Interviewer: The target is a VOC domain-containing protein, and the binder is a nanobody, numbered sequentially along its chain.
Target sequence: MNLNQITLPVSDLKKAIRFYQQLGFILIVDSPHYARFECPDGQATFSLSYETAAYNNGAVIYFEHEKLDEWVAVLKEKGVVFDQDPTDQTYLWREAILHDPSGNKIKLYWAGDNRRFPPWRVNKANP
Starting nanobody: QVQLVETGGGLVQAGGSLRLSCAASGNISSIDHMGWFRQAPGKQRELVAAITSSGKTNYADSVKGRFTISRDNTKGSVYLQMNSLKPEDTAVYYCAASEFFTLLGDDSYWGRGTQVTVSS

Co-folded model of the target and the binder:
């Protein structure tokens, strides 16, 4: 099995589409209440689904980029405002935080090998 | 449908201060991001500072600690307090506004600019 697609609830589909296009994602499906994007790198996709009401989305969506700081710098030059600039975390990830137009929390990050193989990986203890 | 008018530019000595103001008029209720860009002769236009309707801010590294952006959502105004000015801050300063999360989109609104000149 493989996790390679997610759907985000959005309250304004046109604004949300423009937000993810401005981040650099590629629109591949555009319907009245639904949009799908592919990433410039890799095989994962994500979608936007129009919702008339959503008071809170508890999921946090991560988009990786090896050159995280350069990616964030380009976005900031366009006037994007981050809740957190790229910051090293104690779990060995580097993360920036923002919210999309519908309040979905987004992390732009880089973790390299520490995404799958952190020093505390539980399967490492089992083999 | 949004008009932006900048004021407060002028000539100032190095180490001095200026306060720029930008008044937005027209259909401003959908504006989310506002900010300041600047362009020196022969240079690319660059972001100086951005602010959201909720008051979150972003500054260019070259102005952090010296410049402060603020916003009056009631008046539809954005301000740039510029302290400790340097000759390299000399530029035309442009106010920008957008309904979207970037200020460099096709739908962004721009003022005509105000000249800031910092003498050594």
């Amino acid at each position: 099995m493989n996790l390679n697609q997610i759907t985000l609830p959005v309250s304004d589909l046109k604004k949300a589409i423009r937000f993810y296009q401005q981040l650099g994602f590629i629109l591949i499906v555009d319907s009245p209440h639904y949009a799908r994007f592919e990433c410039p790198d890799g095989q994962a996709t994500f979608s936007l689904s129009y919702e008339t009401a959503a008071y809170n989305n508890g999921a946090v969506i991560y988009f990786e980029h090896e050159k995280l700081d350069e990616w964030v710098a380009v976005l900031k030059e366009k006037g994007v405002v981050f809740d957190q600039d790229p910051t090293d975390q104690t779990y060995l990830w580097r993360e920036a935080i923002l919210h999309d137009p519908s309040g979905n929390k987004i992390k732009l990050y880089w973790a390299g090998d520490n995404r799958r193989f952190p020093p505390w990986r539980v399967n490492k203890a089992n083999p | 449908q949004v008009q932006l008018v900048e004021t407060g530019g002028g000539l100032v000595q190095a180490g001095g201060s200026l306060r720029l103001s930008c008044a937005a008029s027209g259909n401003i209720s959908s504006i989310d991001h506002m900010g300041w860009f600047r362009q020196a002769p022969g240079k690319q236009r660059e972001l100086v500072a951005a602010i959201t309707s909720s008051g979150k801010t972003n500054y260019a590294d070259s102005v952090k600690g010296r410049f402060t952006i603020s916003r009056d959502n009631t008046k539809g105004s954005v301000y740039l307090q510029m302290n400790s000015l340097k000759p390299e801050d000399t530029a035309v300063y442009y106010c920008a506004a957008s309904e979207f999360f970037t200020l460099l989109g096709d739908d962004s609104y721009w003022g005509r600019g105000t000249q800031v000149t910092v003498s050594s």
Where does the nanobody sit?

Designer: On a patch of helix and loop. The target's helices supply K15, R18, F19, Q22, L23 and K75–K78's neighborhood, namely L75, K76, E77 and K78; its loops supply G79, V80, V81 and D83. The binder's CDR3 does much of the work: F100 lies by the target's K15 and R18, F101 by F19, T102 by Q22, and D107 forms a salt bridge with R18. L103 and L104 pair with K78, backbone to backbone. In CDR2, A50 rests on G79, N58 reaches K76, V80 and V81, and K56 pairs with D83. None of these binders has been made or assayed; structures and binding effects alike are computed.

Interviewer: The first candidate carries the mutation F101L. What does F101 do beforehand?

Designer: It lies against the target's F19, D100 and P101. The mutation is predicted to be strongly helpful, and the candidate becomes the parent. L101 now sits among F19, Q22, L23 and V80, and its backbone hydrogen-bonds to Q22, as does that of T102. A likely reason is that the smaller, nonpolar leucine suits this largely greasy pocket better.

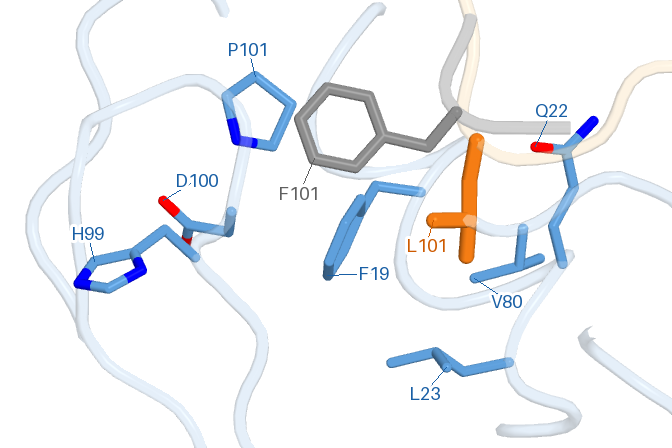
Binder mutation F101L near the target's F19, Q22, L23 and V80, with the old side chain gray, the new one orange and the target's residues blue. These views use one predicted model apiece and draw its polar contacts as dashes; the discussion ignores those that don't recur across predictions.

Interviewer: Now E99S and L101K together. What is at stake?

Designer: E99 only grazes the target's K15, while L101 fills the pocket just described. Together the mutations are predicted to be severely harmful, so the parent stays. The model no longer places either residue with confidence. Lysine's charge probably sits poorly beside F19, L23 and V80, though the pair can't be separated.

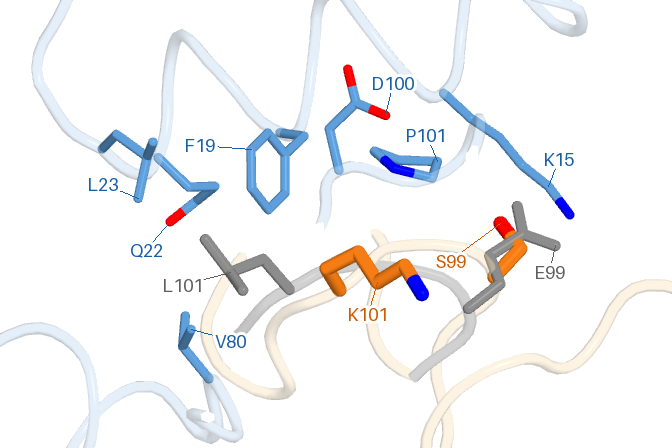
Binder mutations E99S and L101K near the target's K15, F19, Q22 and L23.

Interviewer: What about T102Y on that same parent?

Designer: T102 hydrogen-bonds to the target's Q22 through both backbone and side chain, and touches K78 and V80. Swapping it is predicted to be harmless, with no real gain, and the parent is kept. Y102 retains the backbone bond, while its side chain bonds to Q22's backbone and also reaches L75. The larger ring apparently fits here without upsetting the contacts around it.

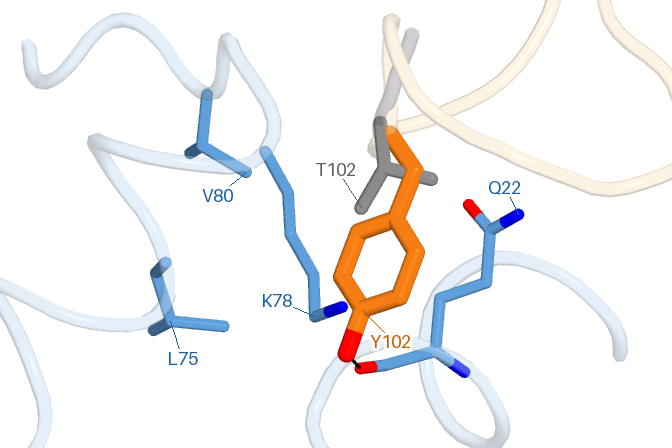
Binder mutation T102Y near the target's Q22, L75, K78 and V80.

Interviewer: D107E keeps the charge and lengthens the side chain. What does D107 hold?

Designer: A salt bridge with the target's R18. The mutation is predicted to be neutral, and the parent doesn't change. E107 keeps the salt bridge and lies closer along R18, while T102 loses its touch on V80. Retaining the negative charge is the probable reason so little changes.

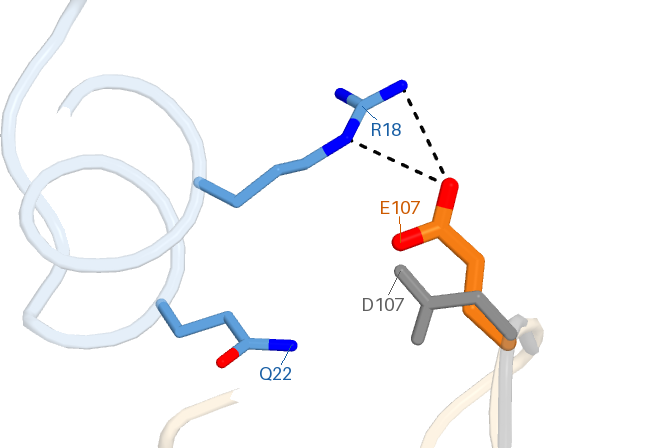
Binder mutation D107E near the target's R18 and Q22.

Interviewer: Turn to CDR2, with T57I and N58R made together.

Designer: T57 just brushes the target's V81. N58 is busier: its side chain hydrogen-bonds to the backbone of K76 and V80, and it rests on K76 and V81. The double mutation is predicted to be severely harmful; the parent stands. Neither new residue has a reliable modelled position. Arginine would bring positive charge towards K76, a plausible cause, but T57I may contribute.

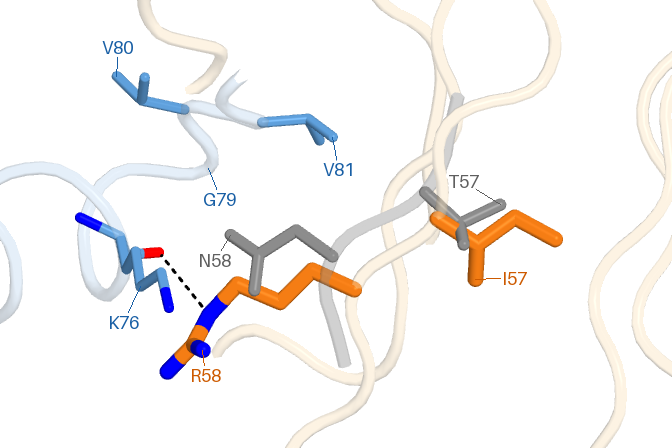
Binder mutations T57I and N58R near the target's K76, G79, V80 and V81.

Interviewer: And N58K alone?

Designer: The same N58 contacts are at risk, with T57 left in place. This too is predicted to be severely harmful, and the candidate is dropped. K58 can't be placed with confidence. Like charges, lysine against the target's K76, offer a likely explanation, and here no second mutation shares the blame.

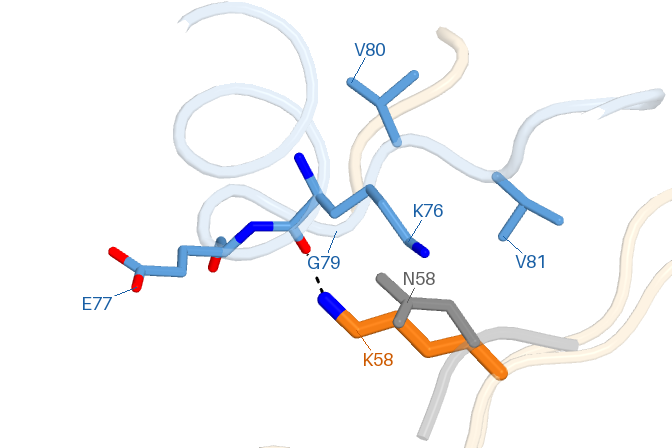
Binder mutation N58K near the target's K76, V80 and V81.

Interviewer: In CDR1, the candidate has H33N. What does H33 touch?

Designer: Very little: it skims the target's G79 and V81. The mutation is predicted to be helpful, and the parent now carries N33 along with L101. Yet N33 shows no lasting contact of its own in this model, so the contacts don't explain the gain.

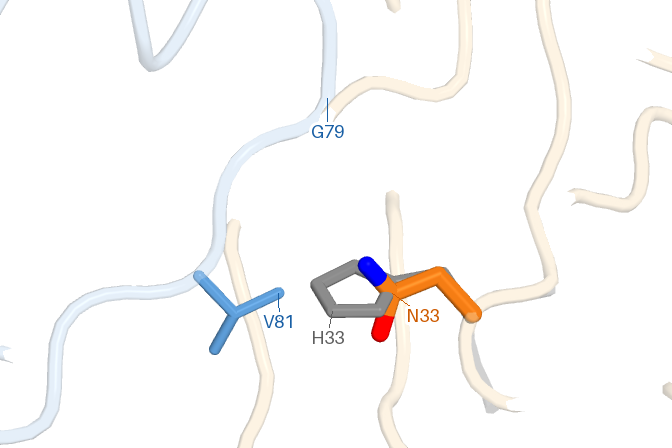
Binder mutation H33N near the target's G79 and V81.

Interviewer: L101F puts phenylalanine back at 101, now beside N33. How does it compare with leucine?

Designer: L101 has the F19, Q22, L23 and V80 pocket and a backbone hydrogen bond to Q22. Phenylalanine is predicted to be harmful here, so leucine remains in the parent. F101 touches the same target residues but loses that backbone bond. Its bulkier ring may not settle as well in the space.

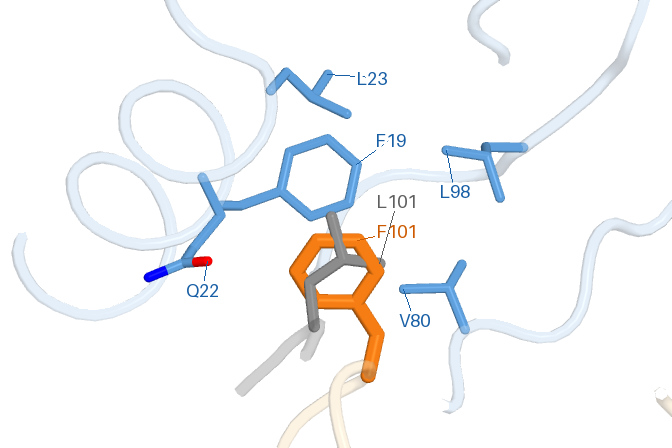
Binder mutation L101F near the target's F19, Q22, L23 and V80.

Interviewer: T57S is a small trim. What does it affect?

Designer: T57's light touch on the target's V81. The mutation is predicted to be harmless, and the parent is unchanged. S57 still only brushes V81, although neighboring N58 loses its bond to V80's backbone. Serine is similarly small and polar, which fits the flat result.

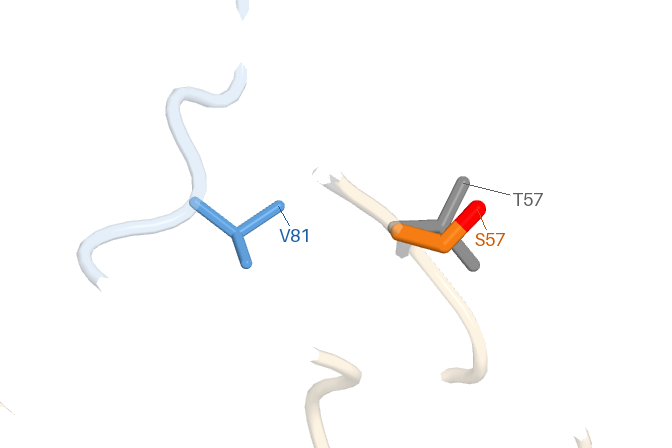
Binder mutation T57S near the target's V81.

Interviewer: The following candidate pairs T102N with L103R.

Designer: T102 bonds to the target's Q22; L103 pairs with K78 through its backbone and rests on G79. The two mutations together are predicted to be severely harmful, and the parent holds. The model loses a dependable position for both. Arginine's size and positive charge near K78 could be responsible, but nothing here isolates it from T102N.

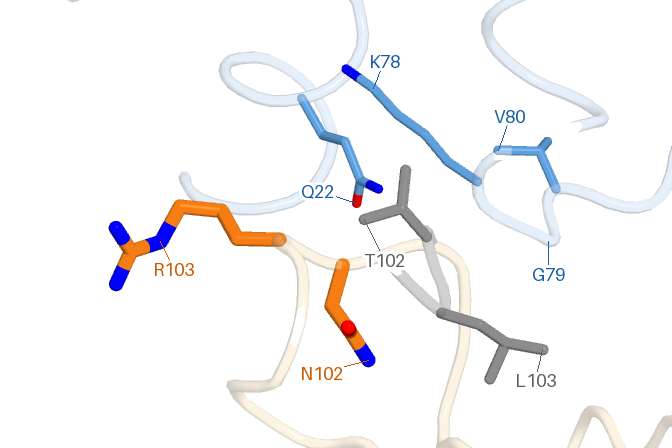
Binder mutations T102N and L103R near the target's Q22, K78, G79 and V80.

Interviewer: A50M swaps a small side chain for a long one. Where is A50?

Designer: In CDR2, directly against the target's G79. The mutation is predicted to be severely harmful, and A50 stays in the parent. M50 has no trustworthy placement. The simplest inference is size: methionine probably needs more room than this close approach allows.

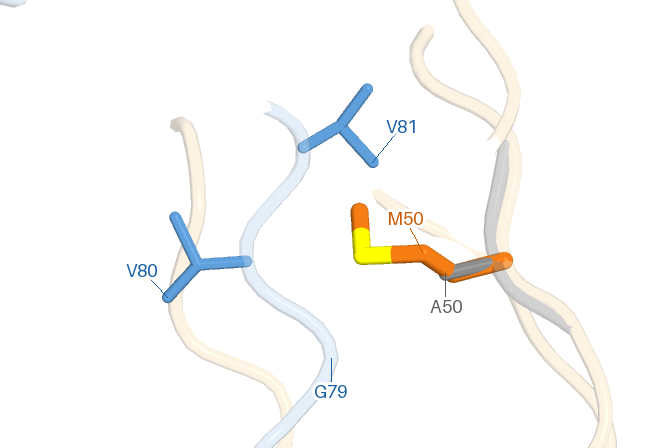
Binder mutation A50M, laid onto the earlier design's pose, near the target's G79, V80 and V81.

Interviewer: T102Y returns, this time with L104D.

Designer: T102 has its Q22 bonds, and L104 pairs with the target's K78 through its backbone while lying against it. The pair is predicted to be helpful, and both mutations enter the parent. Y102 bonds to Q22 much as before, D104 keeps L104's contacts, and S30's backbone gains a hydrogen bond to K15. An acid beside K78 is favorable in charge, though no salt bridge appears. T102Y alone was neutral on an earlier parent, which hints at L104D or the combination without settling it.

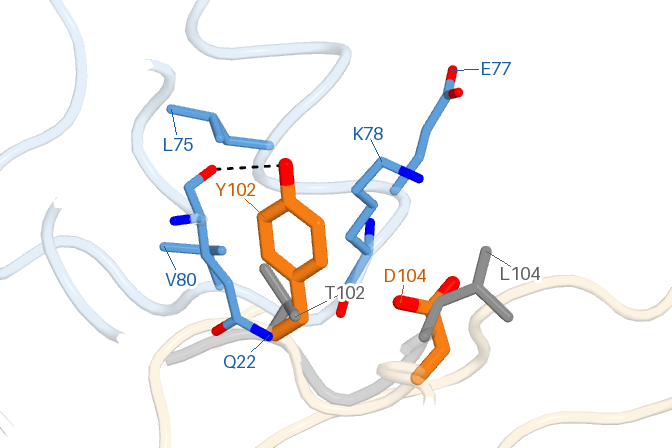
Binder mutations T102Y and L104D near the target's Q22, E77, K78 and V80.

Interviewer: With Y102 in the parent, what does Y102R do?

Designer: Y102 bonds to the target's Q22 through backbone and side chain, and touches K78 and V80. Arginine is predicted to be harmful, so tyrosine stays. R102 keeps the backbone bond but loses the side-chain bond and V80, and S30 loses its bond to K15. Its positive charge now lies close to K78's, a likely penalty.

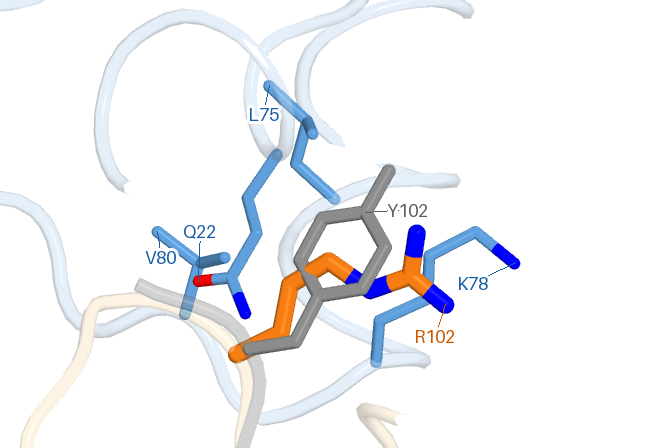
Binder mutation Y102R near the target's Q22, L75, K78 and V80.

Interviewer: N58F tries an aromatic at 58. What changes?

Designer: At stake are N58's side-chain bonds to the backbone of the target's K76 and V80. The mutation is predicted to be harmful, and N58 is retained. F58 still rests on K76 and V81, but it can't replace those hydrogen bonds, which probably matters. N33 also loses a bond to G79's backbone that it makes in the parent.

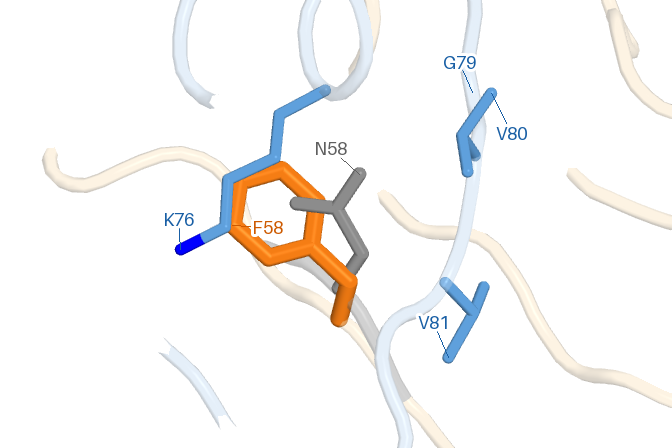
Binder mutation N58F near the target's K76, G79, V80 and V81.

Interviewer: D104F replaces the acid at 104.

Designer: D104 lies against the target's K78 and pairs with it through the backbone. The mutation is predicted to be severely harmful; D104 remains in the parent. F104 has no settled position in the model. Losing the negative charge and adding a bulky ring are both possible causes.

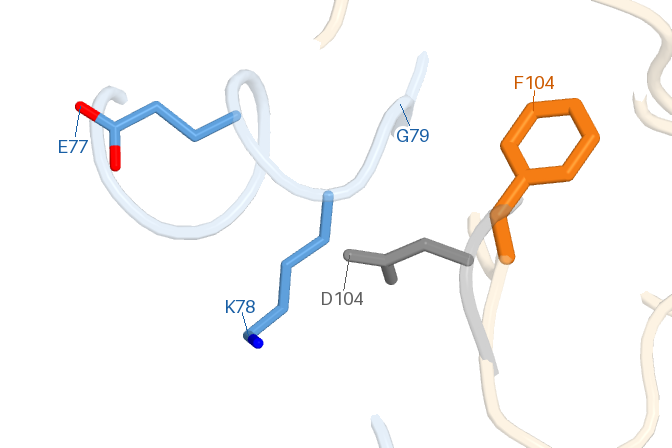
Binder mutation D104F, laid onto the earlier design's pose, near the target's E77, K78 and G79.

Interviewer: L101F again, now with Y102 and D104 present?

Designer: L101 still occupies the F19, Q22, L23 and V80 pocket. Phenylalanine is predicted to be severely harmful in this setting, and the parent keeps leucine. F101 holds those contacts and the backbone bond to Q22, and adds the target's L98, while S30 loses its bond to K15. The contacts give only a partial explanation; ring bulk may again be the problem.

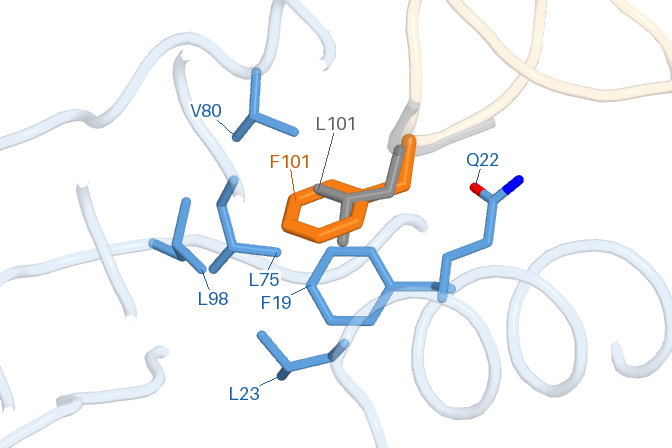
Binder mutation L101F near the target's F19, Q22, L23, V80 and L98.

Interviewer: What of L101K with L103A?

Designer: L101 has its pocket; L103 rests on the target's G79 and pairs with K78 through its backbone. Together the mutations are predicted to be severely harmful, leaving the parent as it is. Neither replacement is placed reliably. A charged lysine in a mostly nonpolar pocket is a reasonable suspect, but L103A can't be ruled out.

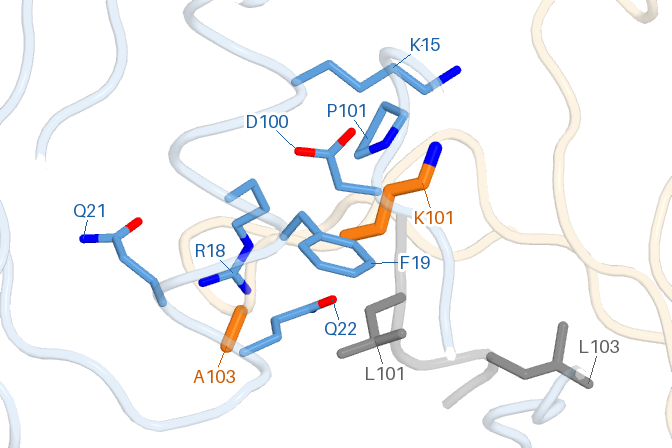
Binder mutations L101K and L103A, laid onto the earlier design's pose, near the target's F19, Q22, D100 and P101.

Interviewer: And L101Y?

Designer: The same leucine pocket is tested. Tyrosine is predicted to be severely harmful, and the parent is kept. Y101 touches only the target's F19 and P101, giving up Q22, L23 and V80. Contacts made by A50, N58 and Y102 weaken as well. Tyrosine's larger, more polar side chain probably suits the pocket poorly.

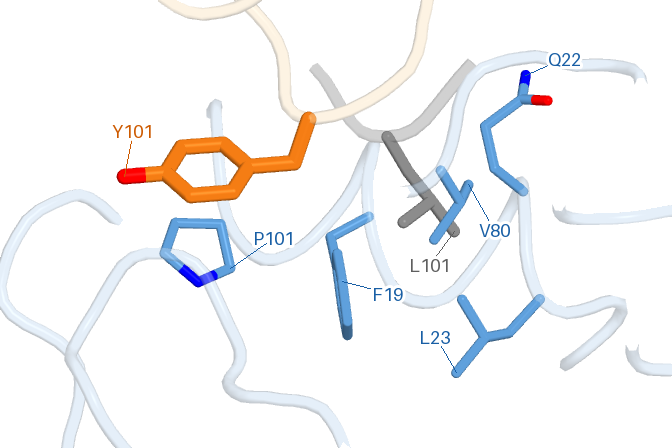
Binder mutation L101Y near the target's F19, Q22, L23, V80 and P101.

Interviewer: Which design stands as the overall best?

Designer: The parent with H33N, F101L, T102Y and L104D, predicted to be far better than the start, with a confidently modelled interface.
Final nanobody: QVQLVETGGGLVQAGGSLRLSCAASGNISSIDNMGWFRQAPGKQRELVAAITSSGKTNYADSVKGRFTISRDNTKGSVYLQMNSLKPEDTAVYYCAASEFLYLDGDDSYWGRGTQVTVSS

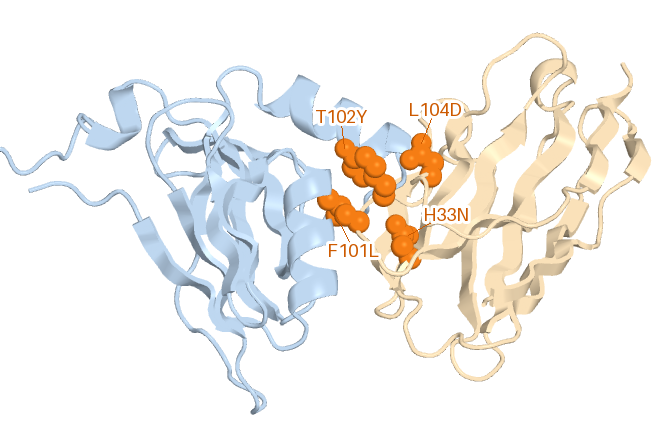
The whole final complex, with the target pale blue, the binder pale orange and the side chains that differ from the start shown as orange spheres.

Interviewer: What does this target want from a binder?

Designer: The predictions favor leucine at 101, in the pocket of F19, Q22, L23 and V80; phenylalanine and tyrosine fare worse, and lysine fails in both pairs that include it. At 102, threonine or tyrosine can serve Q22, but arginine meets K78's like charge. Position 104 favors aspartate over phenylalanine beside K78, while its advantage over leucine rests on a paired change.

In CDR2, the predictions favor asparagine at 58, whose side chain bonds to the backbone of K76 and V80, and a small residue at 50 against G79. At 107, either acid keeps the salt bridge with R18. Asparagine beats histidine at 33, for reasons the contacts leave unclear. L103 is best left alone, though it was changed only in pairs. Above all, avoid positive charge near K76 and K78, and bulk where the binder sits close to G79.